Side-chain changes in a minibinder against an IS110-like transposase

A methionine stands out on the target's surface, its greasy side chain touched by two helices of the starting binder. Around it lie a second methionine, a phenylalanine, a histidine and a pair of arginines. The target is a transposase IS110-like N-terminal domain-containing protein from Lactobacillales, and the binder is an 85-residue minibinder. All structures and binding outcomes here are computed rather than measured.

Target sequence: MDLLKTVFGIDVSSRKSNVCIMVNGQKVNDYAISNDMVGFNQLLGDLKQVTNPQIIFEATGVYSRRLQAFLDMHELRYVMMNPLEAKRKRSQKKDKG

Starting binder sequence: HPVLDAIEAQLAEAQALGGTPERLAGLNKAALRLADLYAEAEEVKERGRREGSREGEREIREADRAQRRIRRLFRAVMRFVRANQ

Predicted complex (target, then binder):
């Protein structure tokens, strides 16, 4: 048990995003953040308390791209799922970090 | 360009004069603007890759250069804001 598998599942919408934190498959927290620097900094604070977190969200438009940019600029790794299109571009980006 | 120059000047002013609540709020808005500009540049790079033309490759290089500048500025802004909260 030296490493906990912590997953941040993020459901991005236009006004806010819902963050679900799972540790070893068990939900331990569930909260909303605004899609701005206040909400993003709250998320970042939680991410920095976790060793090697896995971040997962779906590509949903301009607000998911804003979150993606924020994570990229902090050099955090994530998985972005495309609901309707191939993930070729996202596969290349998951090695940024 | 002018947006990045303005944000750089905004950060430099805050560094010189101090991080008042108003300056910190302004820098947080600037950071969000940088995130949006970064995302816009990524869309340009995606389009250029789909086109595969010489113009597309030029656009990719320009967007990538902008993204590197944007990321550096974003990190500097965030570093300052956190140190002065």
């Amino acid at each position: 048990m030296d490493l906990l598998k912590t997953v941040f599942g993020i459901d991005v919408s236009s006004r806010k995003s819902n963050v679900c934190i799972m540790v070893n498959g068990q939900k331990v927290n569930d909260y909303a953040i605004s899609n701005d620097m206040v909400g993003f900094n709250q998320l970042l604070g939680d991410l920095k308390q976790v060793t090697n977190p896995q971040i997962i969200f779906e590509a949903t438009g301009v607000y998911s791209r804003r979150l993606q940019a924020f994570l990229d600029m902090h050099e955090l790794r994530y998985v972005m799922m495309n609901p309707l299109e191939a993930k070729r571009k996202r596969s290349q980006k998951k090695d940024k970090g | 360009h002018p947006v990045l120059d303005a944000i750089e000047a905004q950060l430099a002013e805050a560094q010189a004069l101090g991080g008042t609540p108003e300056r910190l709020a302004g820098l947080n808005k600037a950071a969000l603007r940088l995130a949006d500009l970064y995302a816009e540049a990524e869309e340009v790079k995606e389009r250029g890759r789909r086109e595969g033309s010489r113009e597309g490759e030029r656009e990719i290089r320009e967007a990538d250069r902008a993204q590197r500048r944007i990321r550096r500025l974003f990190r500097a802004v965030m570093r300052f804001v956190r140190a002065n909260q």

At the start, the binder's second helix runs past target Met37, Arg65, Arg66 and Met73, while its third helix faces target Met37, Phe70, Met73 and His74. Each candidate is made from the baseline, the best design so far, and is compared with it.

1. Phe74→Tyr adds a hydroxyl to a ring on the binder's third helix that rests against target Met37, Phe70, Met73 and His74. This variant's predicted binding is stronger than that of the starting design, and it becomes the baseline. The tyrosine loses touch with target Phe70 but keeps the other contacts and hydrogen-bonds to His74, while binder Arg71 slips off target Met73. The gain probably comes from adding a polar bond while preserving most of the ring's packing.

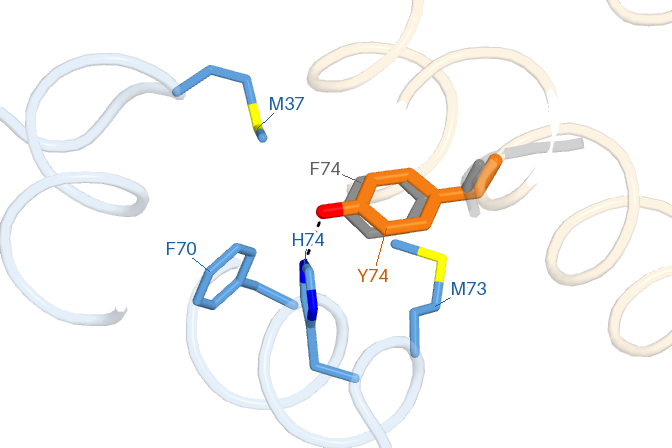
Phe74→Tyr, with the old side chain in gray, the new one in orange, and target Met37, Phe70, Met73 and His74 in blue. Throughout, dashed lines are the polar contacts of just the one model drawn; the text follows the consensus of the predictions, so the two can differ.

2. Tyr74→Asp puts a short acid in place of the ring lying against target Met37, Met73 and His74. In comparison to the baseline, this candidate shows a large loss of predicted affinity. Aspartate still hydrogen-bonds to target His74 but packs only against Met73, which suggests that the bond is worth little without the ring's broad contact.

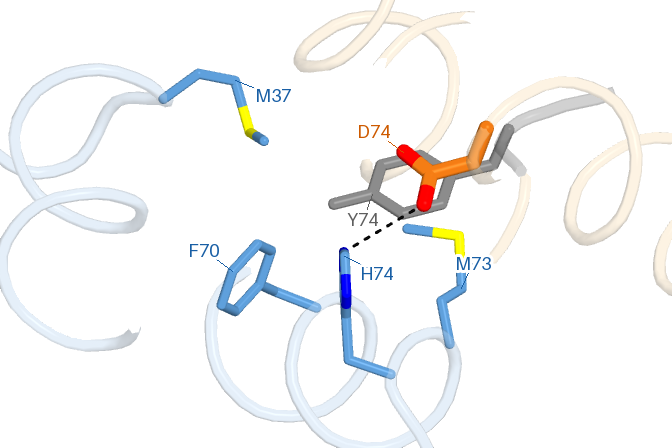
Tyr74→Asp beside target Met37, Phe70, Met73 and His74.

3. Asp36→Tyr, Glu43→Tyr and Met78→Leu come together. On the binder's second helix, Asp36 and Glu43 form salt bridges with target Arg66 and Arg65 respectively, and on the third, Met78 touches target Met37. With these mutations applied, binding is expected to fall sharply. The binder cannot be reliably placed on the target, so its new contacts are unknown. Removing the acids that face the arginines is a plausible cause, though no mutation is tested alone here.

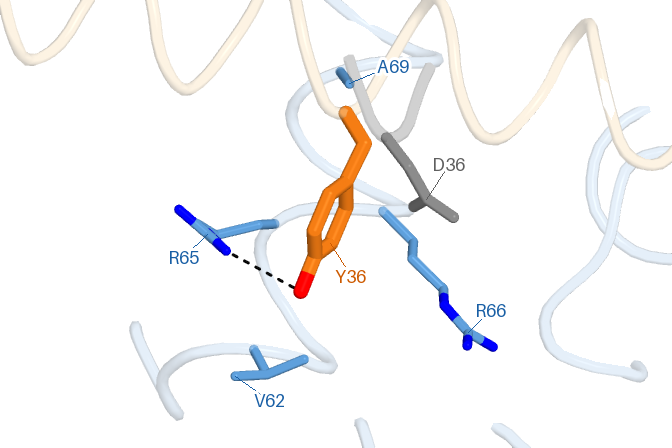
Asp36→Tyr with target Val62, Arg65, Arg66 and Ala69.

4. Asp36→Glu lengthens the acid paired with target Arg66, Glu43→Lys reverses the charge facing target Arg65, and Tyr74→Ile replaces the ring on target Met37, Met73 and His74. This variant's modelled binding is far weaker than the baseline's. No dependable bound structure emerges. Charge repulsion, altered salt-bridge geometry and lost aromatic packing could each contribute.

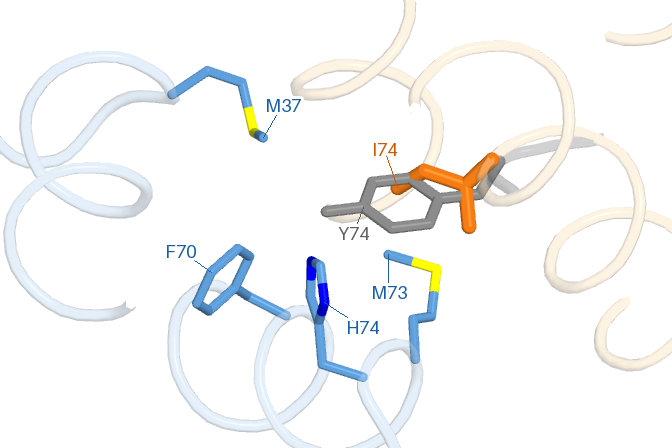
Tyr74→Ile, laid onto the earlier design's pose, with target Met37, Phe70, Met73 and His74.

5. Arg71→Lys keeps the positive charge at a third-helix position that only grazes target Asp72, Met73 and Glu75. Compared with the baseline, the binder carrying it shows a gain in predicted affinity, and the mutation is carried forward. Lysine lies against target Met73 and Glu75 and forms a salt bridge with the latter, while binder Arg75 hydrogen-bonds to the backbone of target Met73. A side chain less bulky than arginine may simply settle better here.

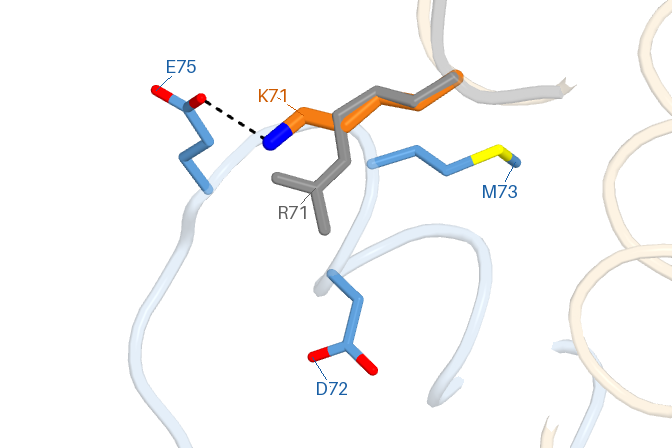
Arg71→Lys near target Asp72, Met73 and Glu75.

6. Ala31→Val enlarges a small second-helix residue that sits against target Met37. With valine in place, predicted binding is greatly reduced. The contact with Met37 persists, but binder Lys71 loses its packing against target Glu75, and binder Arg75 its backbone hydrogen bond. The branched side chain may act as a wedge, shifting distant parts of the interface.

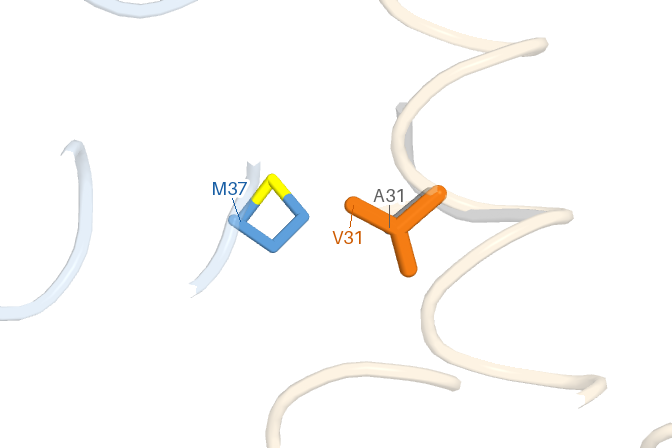
Ala31→Val against target Met37.

7. Lys71→Thr shortens and neutralizes the residue that touches target Met73 and pairs with Glu75. This variant's computed binding is on par with that of the baseline, which keeps lysine. Threonine holds the Met73 contact without the salt bridge, and binder Asn28 now meets target Met37. Fit against Met73 therefore seems to matter more than charge at this position.

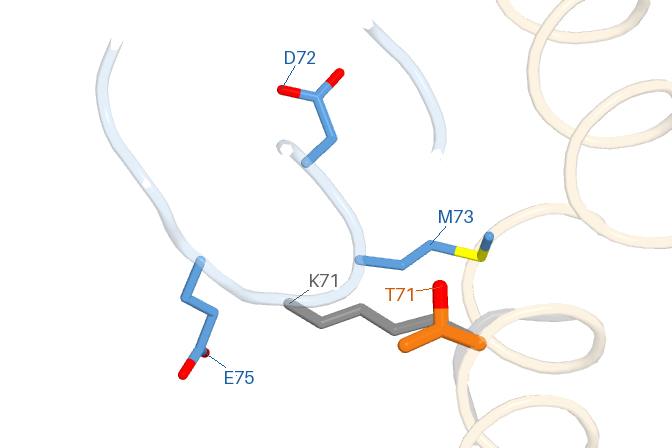
Lys71→Thr near target Asp72, Met73 and Glu75.

8. Ala31→Thr, Asp36→Asn and Tyr74→Ser alter the binder's alanine beside target Met37, its acid paired with target Arg66, and its ring on target Met37, Met73 and His74. Relative to the baseline, the candidate shows a steep loss of predicted affinity. Its position on the target is too uncertain to read contacts from. Crowding, a missing charge and a missing ring are all possible causes.

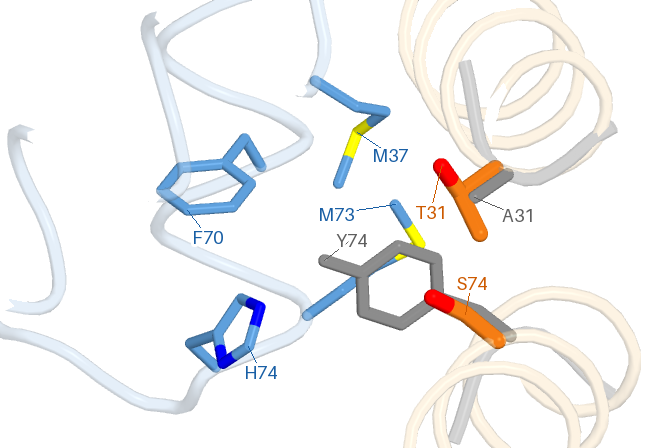
Tyr74→Ser and Ala31→Thr, laid onto the earlier design's pose, with target Met37, Phe70, Met73 and His74.

9. Glu43→Met exchanges the acid paired with target Arg65 for a flexible, nonpolar side chain. With this mutation applied, binding is predicted to be maintained, and the baseline stays as it is. Methionine lies along target Arg65. An arginine offers a hydrocarbon stem as well as a charged tip, so either packing replaces the salt bridge or the bridge contributes little.

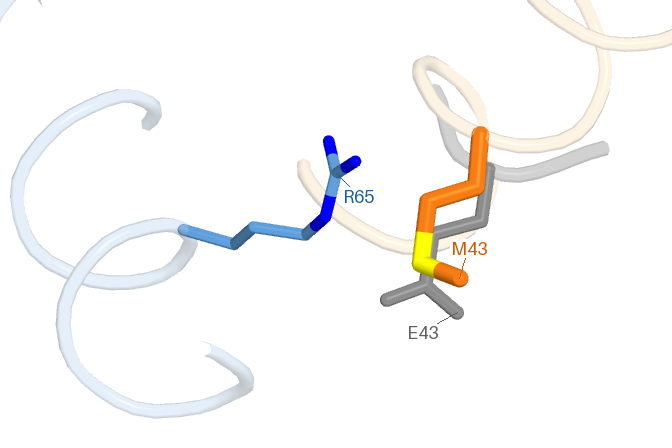
Glu43→Met beside target Arg65.

10. Tyr74→Leu keeps a hydrophobic residue facing target Met37, Met73 and His74, but without the ring or hydroxyl. The leucine variant's predicted binding is far weaker than the baseline's. No trustworthy complex is available to inspect, but the result suggests that hydrophobicity alone cannot stand in for a flat aromatic face.

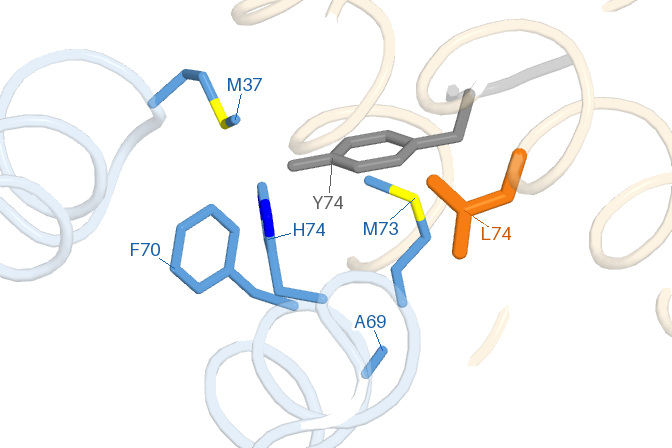
Tyr74→Leu with target Met37, Ala69, Phe70, Met73 and His74.

11. Leu32→Trp places a double ring on the binder's second helix, where leucine touches the target's Asp36, Met37 and Arg66. In comparison to the baseline, this binder shows a large drop in computed affinity. How it would sit on the target is unclear. Tryptophan is probably too big for the space that leucine fills.

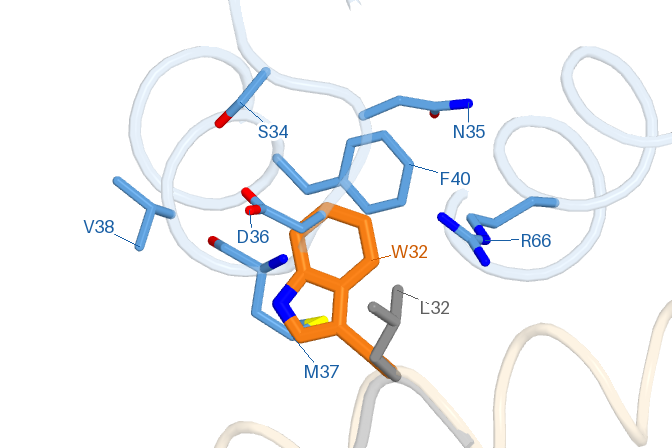
Leu32→Trp, laid onto the earlier design's pose, with target residues including Asp36, Met37, Phe40 and Arg66.

12. Asp36→Asn turns the binder's acid paired with target Arg66 into a neutral amide of nearly the same shape. With asparagine there, binding is expected to be much reduced, and no reliable arrangement of the two proteins is found. Since size hardly changes, the negative charge is probably what counts. Its removal could also be enough to explain candidates 3 and 8.

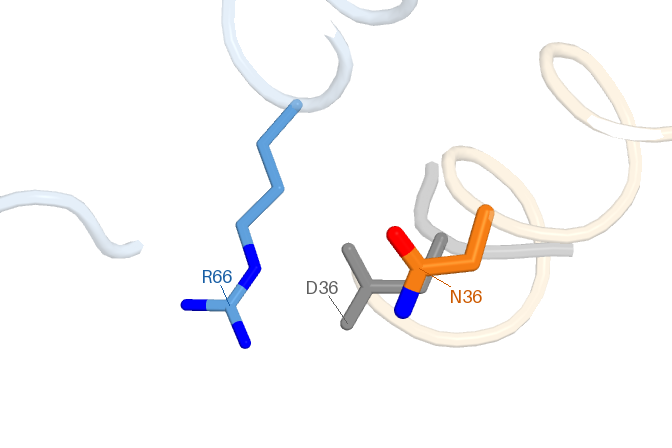
Binder Asp36→Asn facing target Arg66.

13. Glu43→Ser trims the salt-bridge partner of target Arg65 to a small polar residue. This variant's modelled binding matches that of the baseline, which is retained. Serine hardly reaches the arginine, and binder Asn28 picks up contact with target Met37. This salt bridge looks dispensable, perhaps because binder Glu46 also pairs with target Arg65.

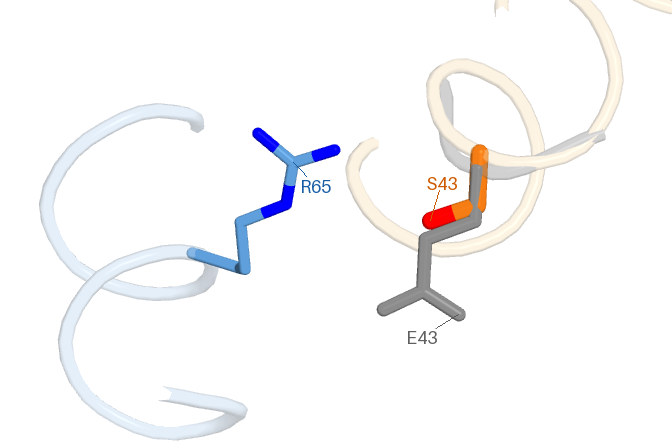
Glu43→Ser beside target Arg65.

14. Arg82→Lys changes a residue near the end of the binder's third helix, close to the like charge of target Lys48. Against the baseline, the candidate shows essentially no change in predicted affinity and is not adopted. Lysine leaves a positive charge near Lys48, so any repulsion presumably remains.

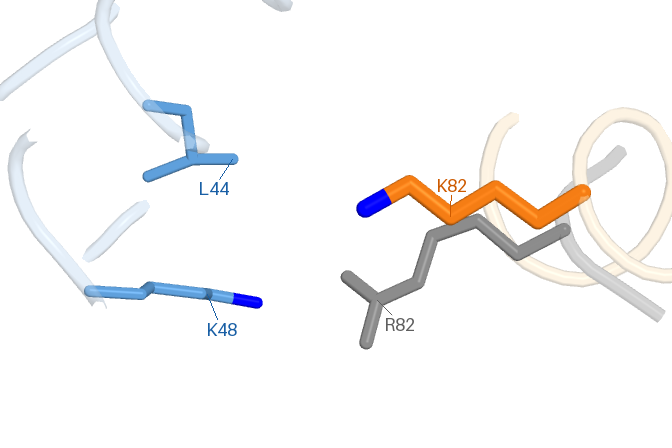
Arg82→Lys with target Leu44 and Lys48.

15. Ala39→Gln puts a longer, polar side chain where the binder's second helix meets target Arg65. With glutamine in place, computed binding is greatly reduced. The new residue still touches the arginine and binder Asn28 reaches target Met37, but binder Glu46 loses its salt bridge to Arg65. The added bulk may push the arginine away from that partner.

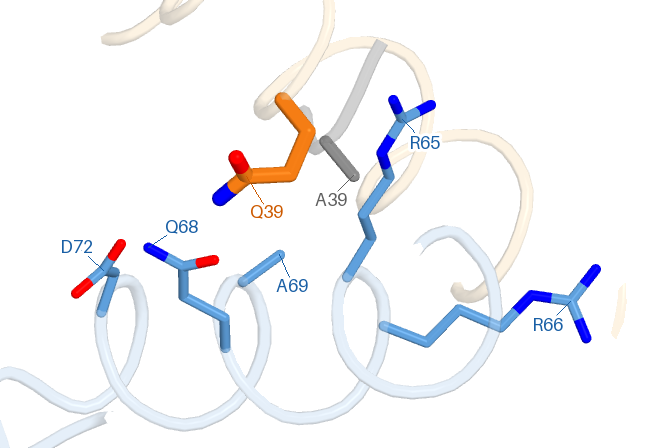
Ala39→Gln among target Arg65, Arg66, Gln68, Ala69 and Asp72.

16. Ala35→Val, Glu43→Met and Met78→Tyr are combined. Binder Ala35, on the second helix, only brushes target Arg66, Ala69 and Met73, while binder Glu43 pairs with target Arg65 and binder Met78 touches target Met37. This variant's predicted binding is stronger than the baseline's, and all three mutations are carried forward. Valine nestles against target Arg66, Ala69 and Phe70, and methionine lies along Arg65. Tyrosine contacts target Met37, Asn41 and His74, with a hydrogen bond to Asn41. Meanwhile, binder Leu32 leaves target Met37, and binder Arg82 is no longer close to target Lys48. Because Glu43→Met alone is neutral, fuller packing at position 35, 78 or both is the likely source of the gain.

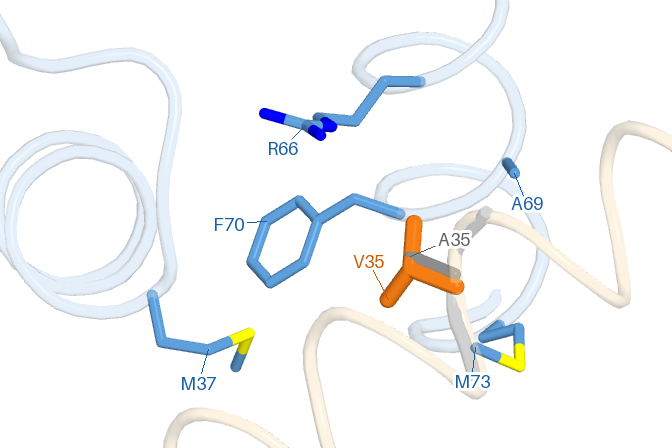
Ala35→Val with target Met37, Arg66, Ala69, Phe70 and Met73.

17. Arg75→Asn removes a third-helix charge that, in the new baseline, forms a salt bridge with target Glu75. The binder carrying it shows about the same predicted affinity as the baseline, so arginine stays. Asparagine only skims target Met73. The lost bridge may be worth little because water competes well for charges at the edge of an interface.

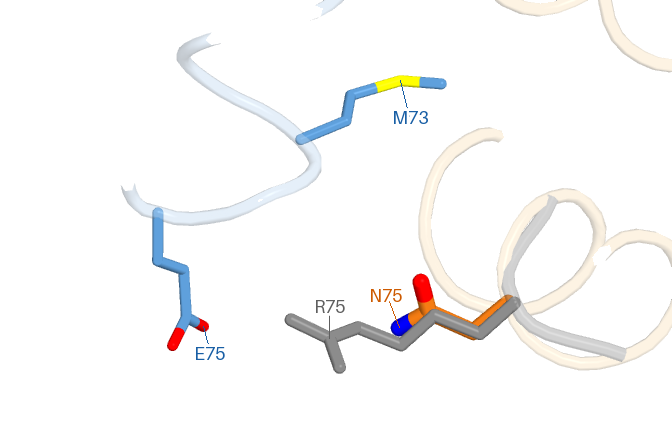
Arg75→Asn near target Met73 and Glu75.

18. Tyr74→Leu returns, now with binder Tyr78 nearby, replacing the ring that covers target Met37, Met73 and His74 and hydrogen-bonds to the histidine. With this mutation applied, predicted binding is sharply reduced. Leucine reaches only target Met73. The neighboring tyrosine apparently cannot make up for the lost contacts.

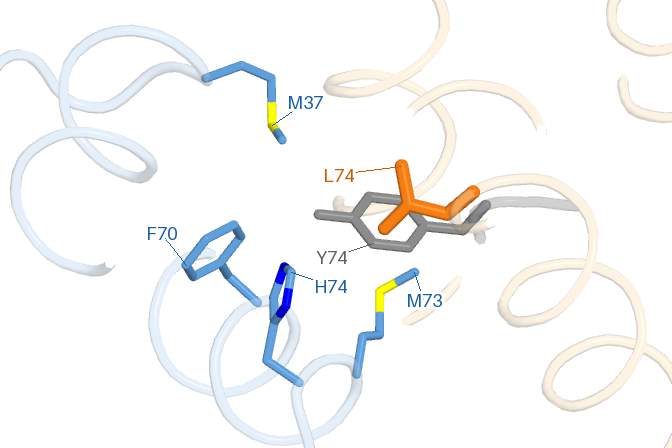
Tyr74→Leu beside target Met37, Phe70, Met73 and His74.

The best design overall is candidate 16, which carries Ala35→Val, Glu43→Met, Arg71→Lys, Phe74→Tyr and Met78→Tyr. Its predicted binding is far stronger than that of the starting design, and its interface is modelled with confidence.

Final binder sequence: HPVLDAIEAQLAEAQALGGTPERLAGLNKAALRLVDLYAEAEMVKERGRREGSREGEREIREADRAQRRIKRLYRAVYRFVRANQ

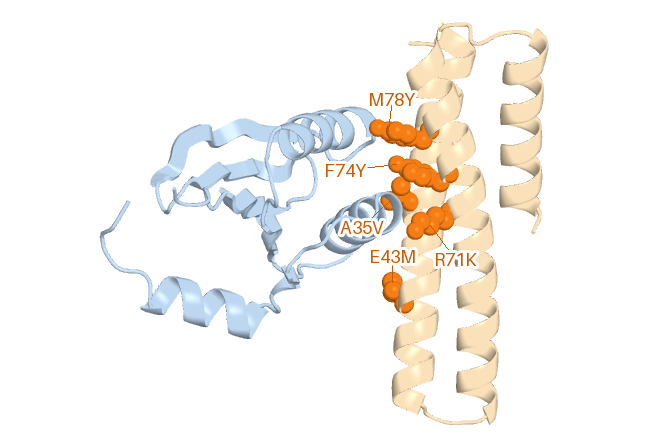
The final complex, with the target in pale blue, the binder in pale orange, and side chains that differ from the start as orange spheres.

Against this target, the predictions favor an aromatic ring at binder position 74, preferably tyrosine, spanning target Met37, Met73 and His74 and hydrogen-bonding to the histidine. They also favor aspartate at binder position 36, opposite target Arg66. Around these, size appears to matter: alanine suits positions 31 and 39, and leucine suits 32. Valine at 35 and tyrosine at 78 are favored together, though neither is tested alone. At 71, lysine or threonine against target Met73 serves about equally.

Binder Tyr38, on target Ala69, Asp72 and Met73, and binder Glu46, paired with target Arg65, complete the interface but are never varied. Binder positions 43, 75 and 82 tolerate the single mutations tried. The predictions argue against replacing the ring at 74 with an aliphatic or small polar side chain, neutralizing the acid at 36, or adding bulk at 31, 32 or 39.